# Mutating a minibinder against a Snodgrassella TNase-like protein

The starting design was an 82-residue minibinder with two helices, modelled against a TNase-like domain-containing protein from Snodgrassella.

Target sequence: MMLRKFGLLWLVLACTTPVFASTLNCKVIKISDGDTIRCLDNHNTPHRIRFAGINAPESKQAFGQKSKQALAGMIFQQQVQIDIKGTDRYGREIGIVYFNGQDINRRMVEIGYAWSYQRYPQKGYAKVEMAARKQKLGLWKDPHPIYPENYRHLFKGNH

Starting binder: NKMVSKMIKESLGMIGDLDRAKARLDEFDWNVIKETPRAGGSEEELMKKLKAIDKVANFIFSELMKLQKLVYALRKLKKALQ

The predicted pose of the binder on its target:
Amino acid sequence: MMLRKFGLLWLVLACTTPVFASTLNCKVIKISDGDTIRCLDNHNTPHRIRFAGINAPESKQAFGQKSKQALAGMIFQQQVQIDIKGTDRYGREIGIVYFNGQDINRRMVEIGYAWSYQRYPQKGYAKVEMAARKQKLGLWKDPHPIYPENYRHLFKGNH
Amino acid sequence: NKMVSKMIKESLGMIGDLDRAKARLDEFDWNVIKETPRAGGSEEELMKKLKAIDKVANFIFSELMKLQKLVYALRKLKKALQ
């Protein structure tokens, strides 16, 4: 009884550690590309947000400007709600961006302007990409779209 | 053939230089975003500043796209001369 009470107390202390849902309310003030934005929170604190689970073409890459424009058309200067999943080594907050209850990360994949990306996996994004591929939306109008990592190699100045 | 390879190398160097200039402009842009609200600046003032920076960013982007097209054309020419 005493050992179970101390064991339970120890488990309760571990279980009672607050798990905060990291929800950020933020106004979008810049679209950097199709998976990266900058915004101001309700205290005018700036945030750099990387969209979790997706990878957009780079700005100079084919469809890069269209990807950026599609994201801007949805959320530029809009108030968004962001579910923060973590922070990367470069100080960007990684999250899922919601506007009017819609998952915008998922939407970018649905319309064919981002790949699903496994570093921060989000359930269902790969299935949504497969549907966009089948419908030849955005990126998938090109039968061989170049992944951003491969694109960077085409223009490296290591010669 | 040596000339085409040299032109490719020079064009890639220019792309690298403009990429670095763009990165410096992005850092300046981030600094404007951080400082304008803290200095009591309005959102309208912030957006005006960001729009001015975007004009320069768009110019750099336009020049980068021209250089990319040149690199593609030169690589095609090099292949055709082999």

In helix 1, the binder's Trp30 lay against the target's Arg38, Pro46, His47 and Arg48, and Ile33 against its Ile29 and Arg38. Acidic residues from both helices paired with the target's Lys27, Lys30, Arg38 and Lys60. The far end of helix 2 met a target helix bearing Tyr151, Leu154 and Phe155.

Every structure and outcome here came from a prediction, and no binding was measured. Each round mutated the running best, initially the starting design, and was compared with it.

## Round 1: E43D

Glu43, in helix 2, packed against the target's Lys27 and formed a salt bridge with it. With aspartate there, the design scored below the running best and could not be placed confidently. Aspartate keeps the charge but is one carbon shorter, so it may have lacked the reach.

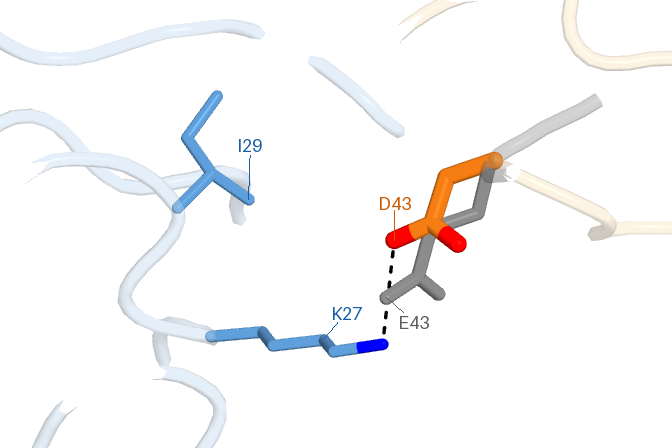
E43D near the target's Lys27 and Ile29, with the old side chain gray, the new one orange and target residues blue. Only one of the repeated predictions is pictured each time, with dashes for its possible hydrogen bonds; the discussion ignores those that don't recur across predictions.

## Round 2: M47Q

Met47, in helix 2, rested on the target's Ile29 and Gln77. Glutamine, similar in length but polar, scored below the starting design. The model settled on no reliable binding position, leaving the cause unclear.

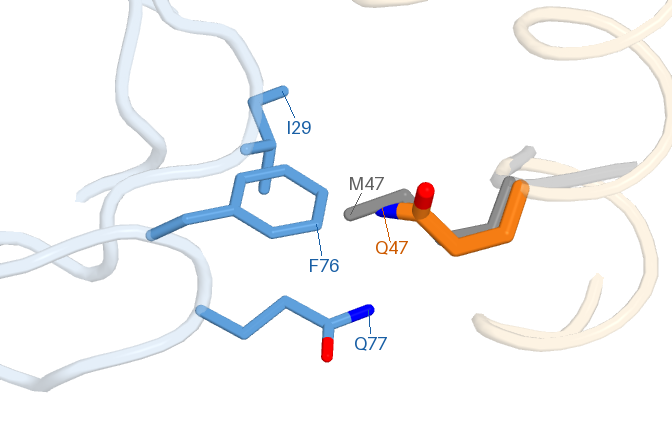
M47Q beside the target's Ile29, Phe76 and Gln77.

## Round 3: R75M

Late in helix 2, Arg75 hydrogen-bonded to the backbone of the target's Leu154. Methionine put the design far below the running best, with an uncertain placement. It cannot donate a side-chain hydrogen bond, which probably cost the binder an anchor.

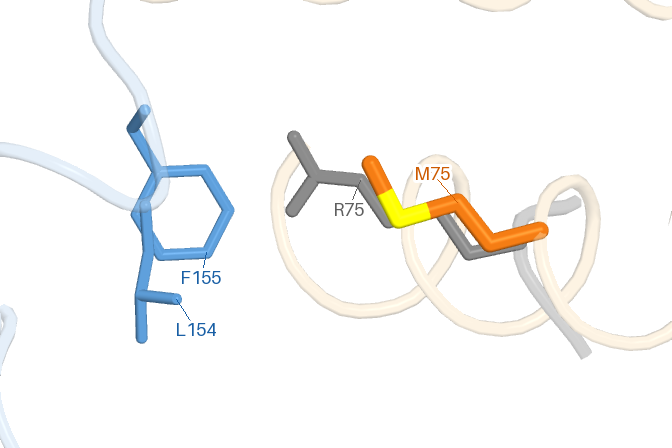
R75M, laid onto the earlier design's pose, near the target's Leu154 and Phe155.

## Round 4: Y72L

Tyr72, in helix 2, had no lasting contact with the target. The leucine variant scored above the starting design and became the running best. Leu72 packed on the target's Phe155, while the binder's Asp26 gained a salt bridge to the target's Arg38. The smaller, nonpolar side chain may have fitted against the aromatic ring more easily than tyrosine.

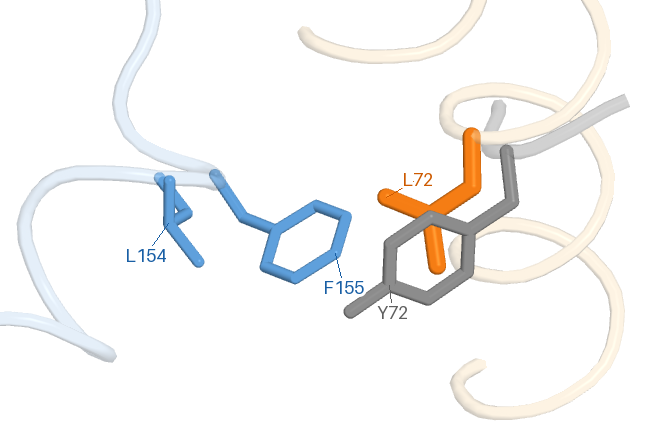
Y72L with the target's Leu154 and Phe155.

## Round 5: M47Q+F61D

In helix 2, Met47 now touched the target's Ile29 and Phe76, and Phe61 lay on its Ser59, Lys60 and Gln65. Glutamine and aspartate together scored above the running best and were carried forward.

Gln47 hydrogen-bonded to the backbone of the target's Ile29. Asp61 stayed against the target's Ser59 and Lys60 and hydrogen-bonded to that serine, as the binder's Lys22 now did too. An acid plausibly suited this polar loop better than a phenyl ring. M47Q alone had lost ground, but before Y72L was present, so the credit could not be assigned to either mutation.

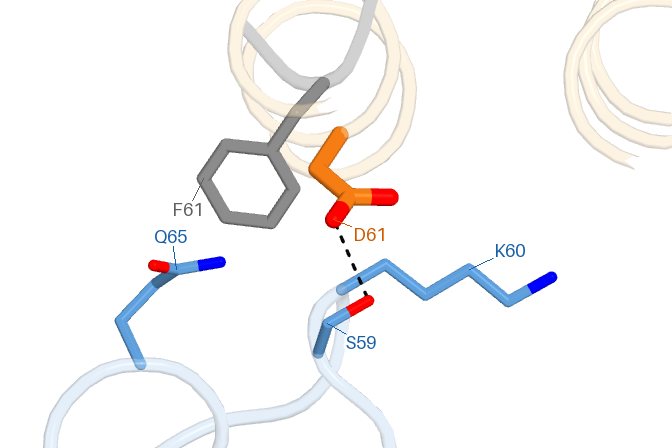
F61D with the target's Ser59, Lys60 and Gln65.

## Round 6: D29E+D54E

Asp29, in helix 1, formed salt bridges with the target's Lys30 and Arg38, and Asp54, in helix 2, shared that lysine. Lengthening both to glutamate lifted the design above the running best, and both were kept.

Glu29 retained its two partners, while Glu54 switched to the target's Lys68. The binder's Asp26 lost its backbone hydrogen bond to the target's Arg38, and Lys34 left the target's Pro46. Longer acids may have reached their partners more comfortably, though neither was tested alone.

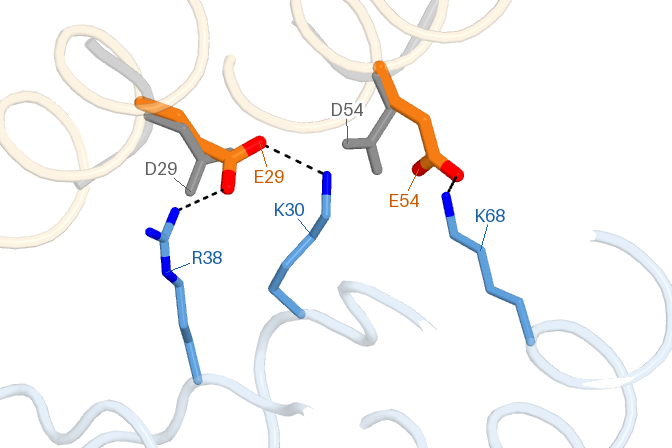
D29E+D54E among the target's Lys30, Arg38 and Lys68.

## Round 7: Q68R

Gln68, in helix 2, hydrogen-bonded to the target's Tyr151 and packed on its Phe155. Arginine scored far below the running best and left the binder's position in doubt. A longer, positively charged side chain may have been hard to accommodate where a neutral amide had fitted.

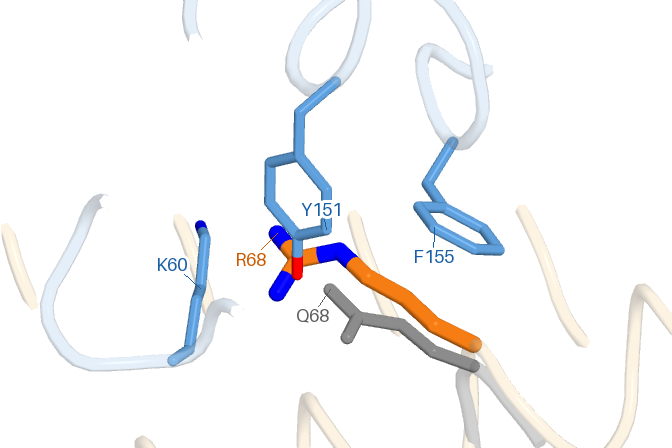
Q68R, overlaid on the earlier design's pose, with the target's Lys60, Tyr151 and Phe155.

## Round 8: E29W+V71M

Glu29, in helix 1, paired with the target's Lys30 and Arg38, while Val71, in helix 2, touched its Phe155. With tryptophan and methionine, the design fell far below the running best, and no dependable arrangement emerged. Tryptophan cannot form salt bridges, and methionine might have crowded the phenylalanine; either or both could have been responsible.

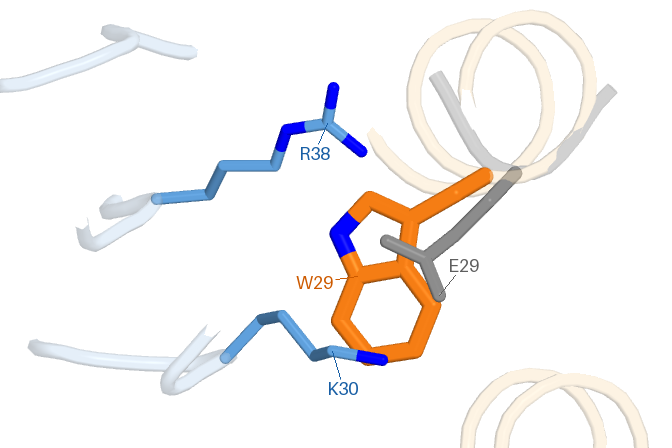
E29W, superimposed on the earlier design's pose, beside the target's Lys30 and Arg38.

## Round 9: P37V

Pro37, in helix 1, had started against the target's Leu40 but by now touched its Asn44. Valine scored above the running best and took its place. Val37 packed on both target residues. Its branched side chain probably covered the leucine better, and replacing proline also supplied a backbone NH that may have steadied the helix.

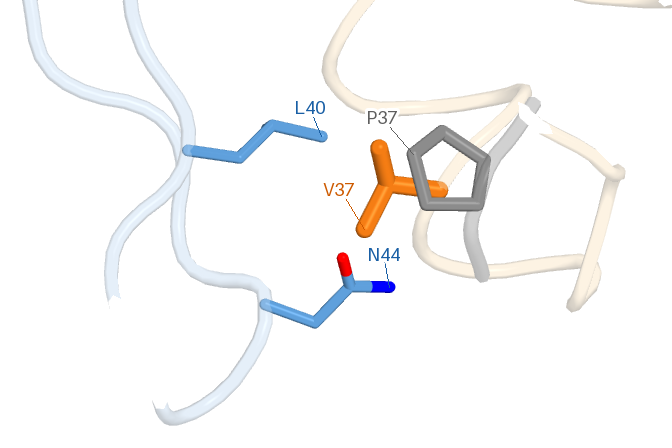
P37V against the target's Leu40 and Asn44.

## Round 10: D61A+Q68R

In helix 2, Asp61 hydrogen-bonded to the target's Ser59, and Gln68 bonded to its Tyr151 while touching Phe155. The alanine and arginine pair came in below the running best. Ala61 made no consistent contact, and Arg68 lay against both aromatic rings without the hydrogen bond. Losing these bonds was a likely cause, but since Q68R had already done poorly alone, the cost of D61A remained unknown.

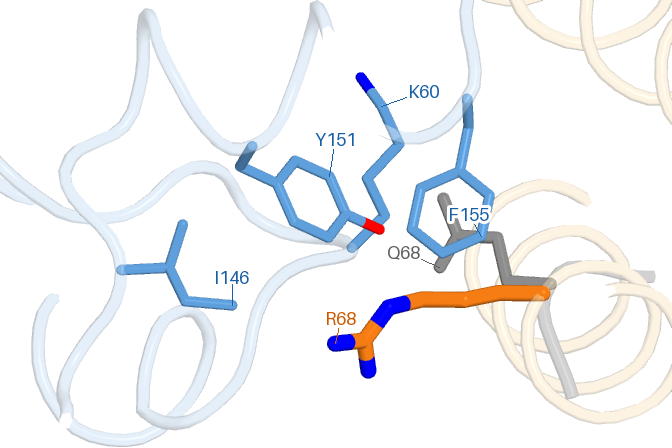
Q68R with the target's Lys60, Ile146, Tyr151 and Phe155.

## Round 11: Q68N

Gln68, still engaging the target's Tyr151 and Phe155, was shortened to asparagine. The variant scored about level with the running best, so glutamine stayed. Asn68 preserved both the hydrogen bond and the packing. Set beside the arginine results, this suggested that a neutral amide mattered more than its exact length.

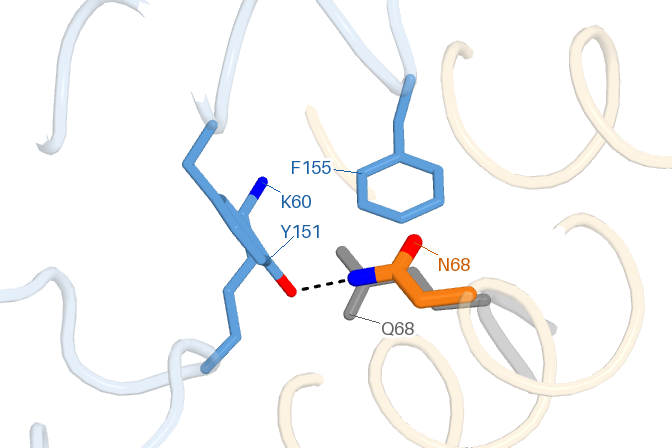
Q68N with the target's Lys60, Tyr151 and Phe155.

## Round 12: I60L+L77I

The binder's Ile60 and Leu77, both in helix 2, had no regular partners on the target. Exchanging each for its isomer left the design roughly even with the running best, and the pair was not kept. Neither new residue engaged the target, as expected for conservative changes off the interface.

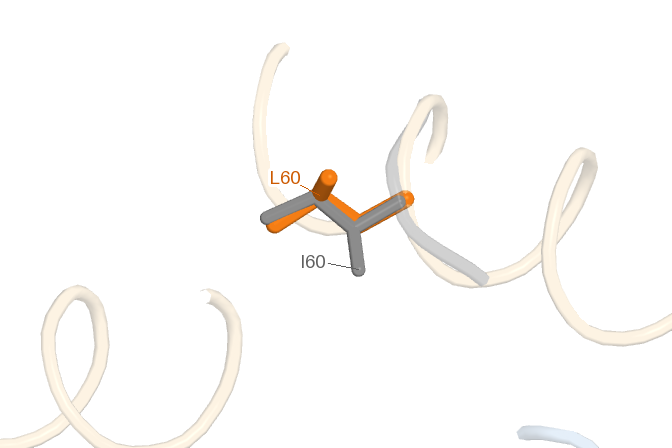
I60L, with no target residue close enough to be drawn.

## Round 13: E43Y

Glu43, in helix 2, still held its salt bridge to the target's Lys27. Tyrosine scored on a par with the running best and was not adopted. It packed on the target's Lys27 and Ile29 and hydrogen-bonded to its Gln77, apparently making up for the lost charge pair. Given the aspartate result, reach seemed more important here than charge.

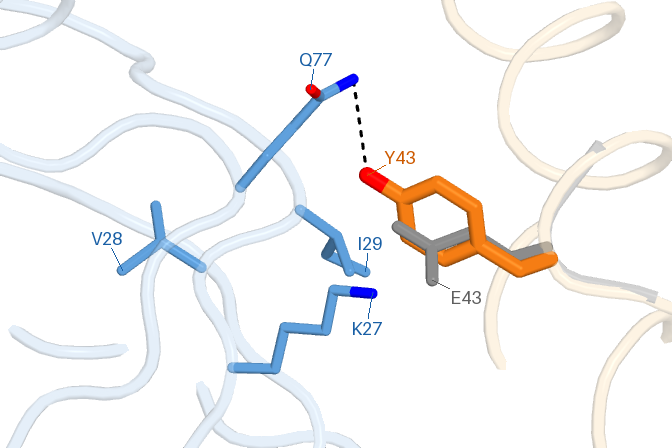
E43Y with the target's Lys27, Val28, Ile29 and Gln77.

## Round 14: D61N

Asp61, in helix 2, hydrogen-bonded to the target's Ser59. Its neutral counterpart, asparagine, made little difference, and aspartate remained. Asn61 formed the same bond, implying that this position needed no negative charge despite the target's nearby Lys60.

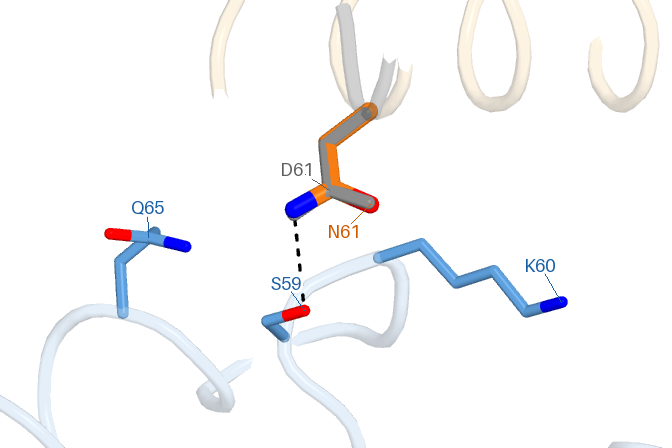
D61N near the target's Ser59, Lys60 and Gln65.

## Round 15: I33A+L46V

Ile33, in helix 1, packed on the target's Ile29, Arg38 and Pro46, while Leu46, in helix 2, only grazed its Ile29 and Leu40. Shrinking both sent the design far below the running best.

Ala33 kept only the target's Pro46, and Val46 just brushed its Ile29. The binder's Val37 shifted from the target's Leu40 to Pro46, and Gln47 lost its backbone partner. New contacts from the binder's Gly41 to the target's Asn44, and from Glu43 to the target's Leu40, did not compensate. Together the smaller residues probably left this hydrophobic patch underfilled.

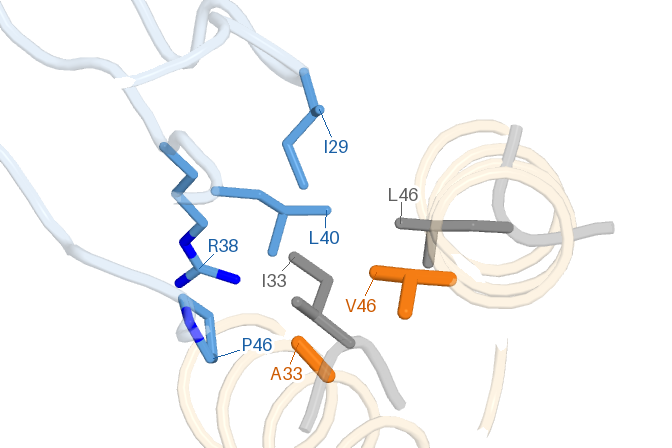
I33A+L46V with the target's Ile29, Arg38, Leu40 and Pro46.

## Round 16: E54A

Glu54, in helix 2, formed a salt bridge with the target's Lys68. Alanine scored about the same as the running best, which was retained. Ala54 had no persistent contact, so the bridge appeared to be worth little. This hinted that the gain in round 6 had not come from that bridge.

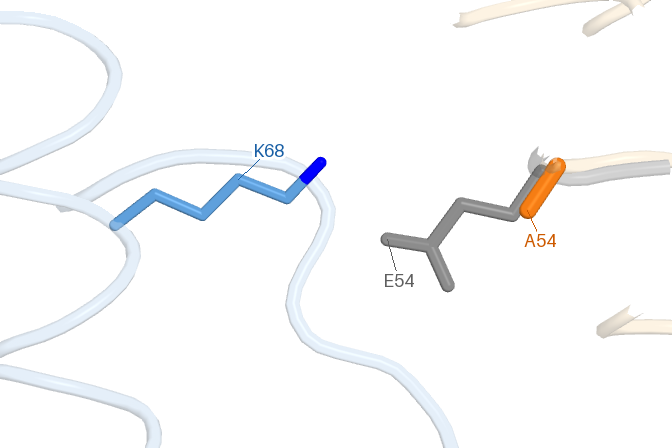
E54A opposite the target's Lys68.

## Round 17: E29D+L46F

Glu29, in helix 1, bridged the target's Lys30 and Arg38, and Leu46, in helix 2, lightly touched its Ile29 and Leu40. Aspartate plus phenylalanine scored below the running best. Yet Asp29 kept both salt bridges, and Phe46 packed on both hydrophobic partners, so the contacts did not explain the drop. The shorter acid or the bulkier ring may have introduced strain.

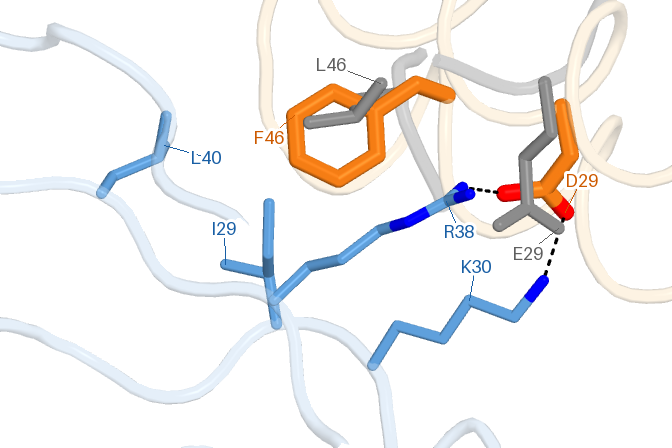
E29D+L46F with the target's Ile29, Lys30, Arg38 and Leu40.

## Round 18: N58R

Asn58, in helix 2, made only glancing contact with the target's Lys68. Arginine scored neither clearly above nor below the running best and was left out. It hydrogen-bonded to the target's Gln65, but an exposed bond competes with water and may have added little.

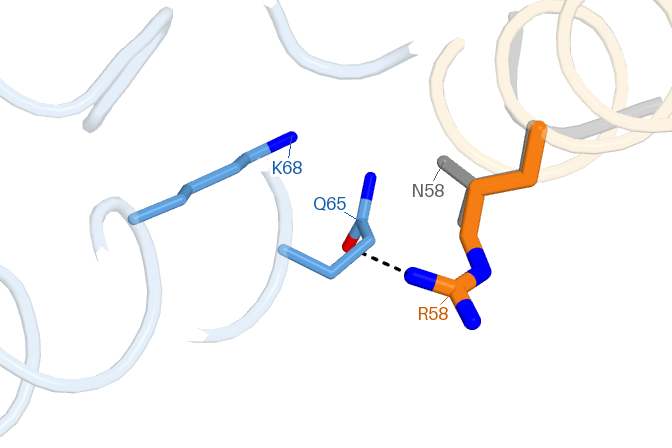
N58R near the target's Gln65 and Lys68.

## The final design and what the target wants

The best design overall came from round 9 and carried D29E+P37V+M47Q+D54E+F61D+Y72L. It scored far above the start, and its interface was predicted with confidence.

Final binder: NKMVSKMIKESLGMIGDLDRAKARLDEFEWNVIKETVRAGGSEEELQKKLKAIEKVANFIDSELMKLQKLVLALRKLKKALQ

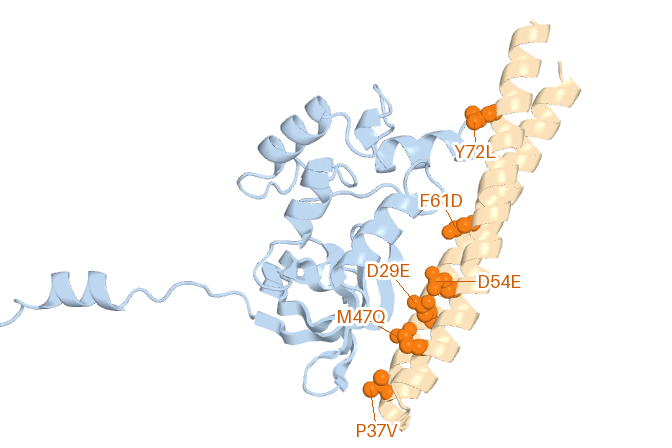
The final complex, with the target pale blue, the binder pale orange and side chains that differ from the start as orange spheres.

The predictions favored hydrophobic cover in two places. On the target's strands, the binder's Trp30, Ile33 and Val37 spread over Ile29, Arg38, Leu40 and Pro46, with binder Leu46 at the margin. Around the target's Phe155 sat the binder's Leu12, Ile15, Val71 and Leu72. Of these, Val37 and Leu72 each brought a gain alone, while Trp30, Leu12 and Ile15 were never varied.

Among the binder's polar positions, the predictions favored Arg75 for the target's Leu154 backbone, a neutral amide at 68 for its Tyr151, and aspartate or asparagine at 61 for its Ser59. Position 43 accepted glutamate or tyrosine, both long enough to reach the target's Lys27. The best design also had Glu29 facing the target's Lys30 and Arg38, and Gln47 bonding to its Ile29 backbone, though both arrived in paired mutations. Binder positions 54, 58, 60 and 77 tolerated the changes tried.

The modelled results argued against aspartate at 43, arginine at 68 and methionine at 75, and against the pairs I33A+L46V, E29W+V71M and E29D+L46F. An extra contact did not by itself make a better design, and the predictions favored side chains whose size and polarity matched the surface in front of them.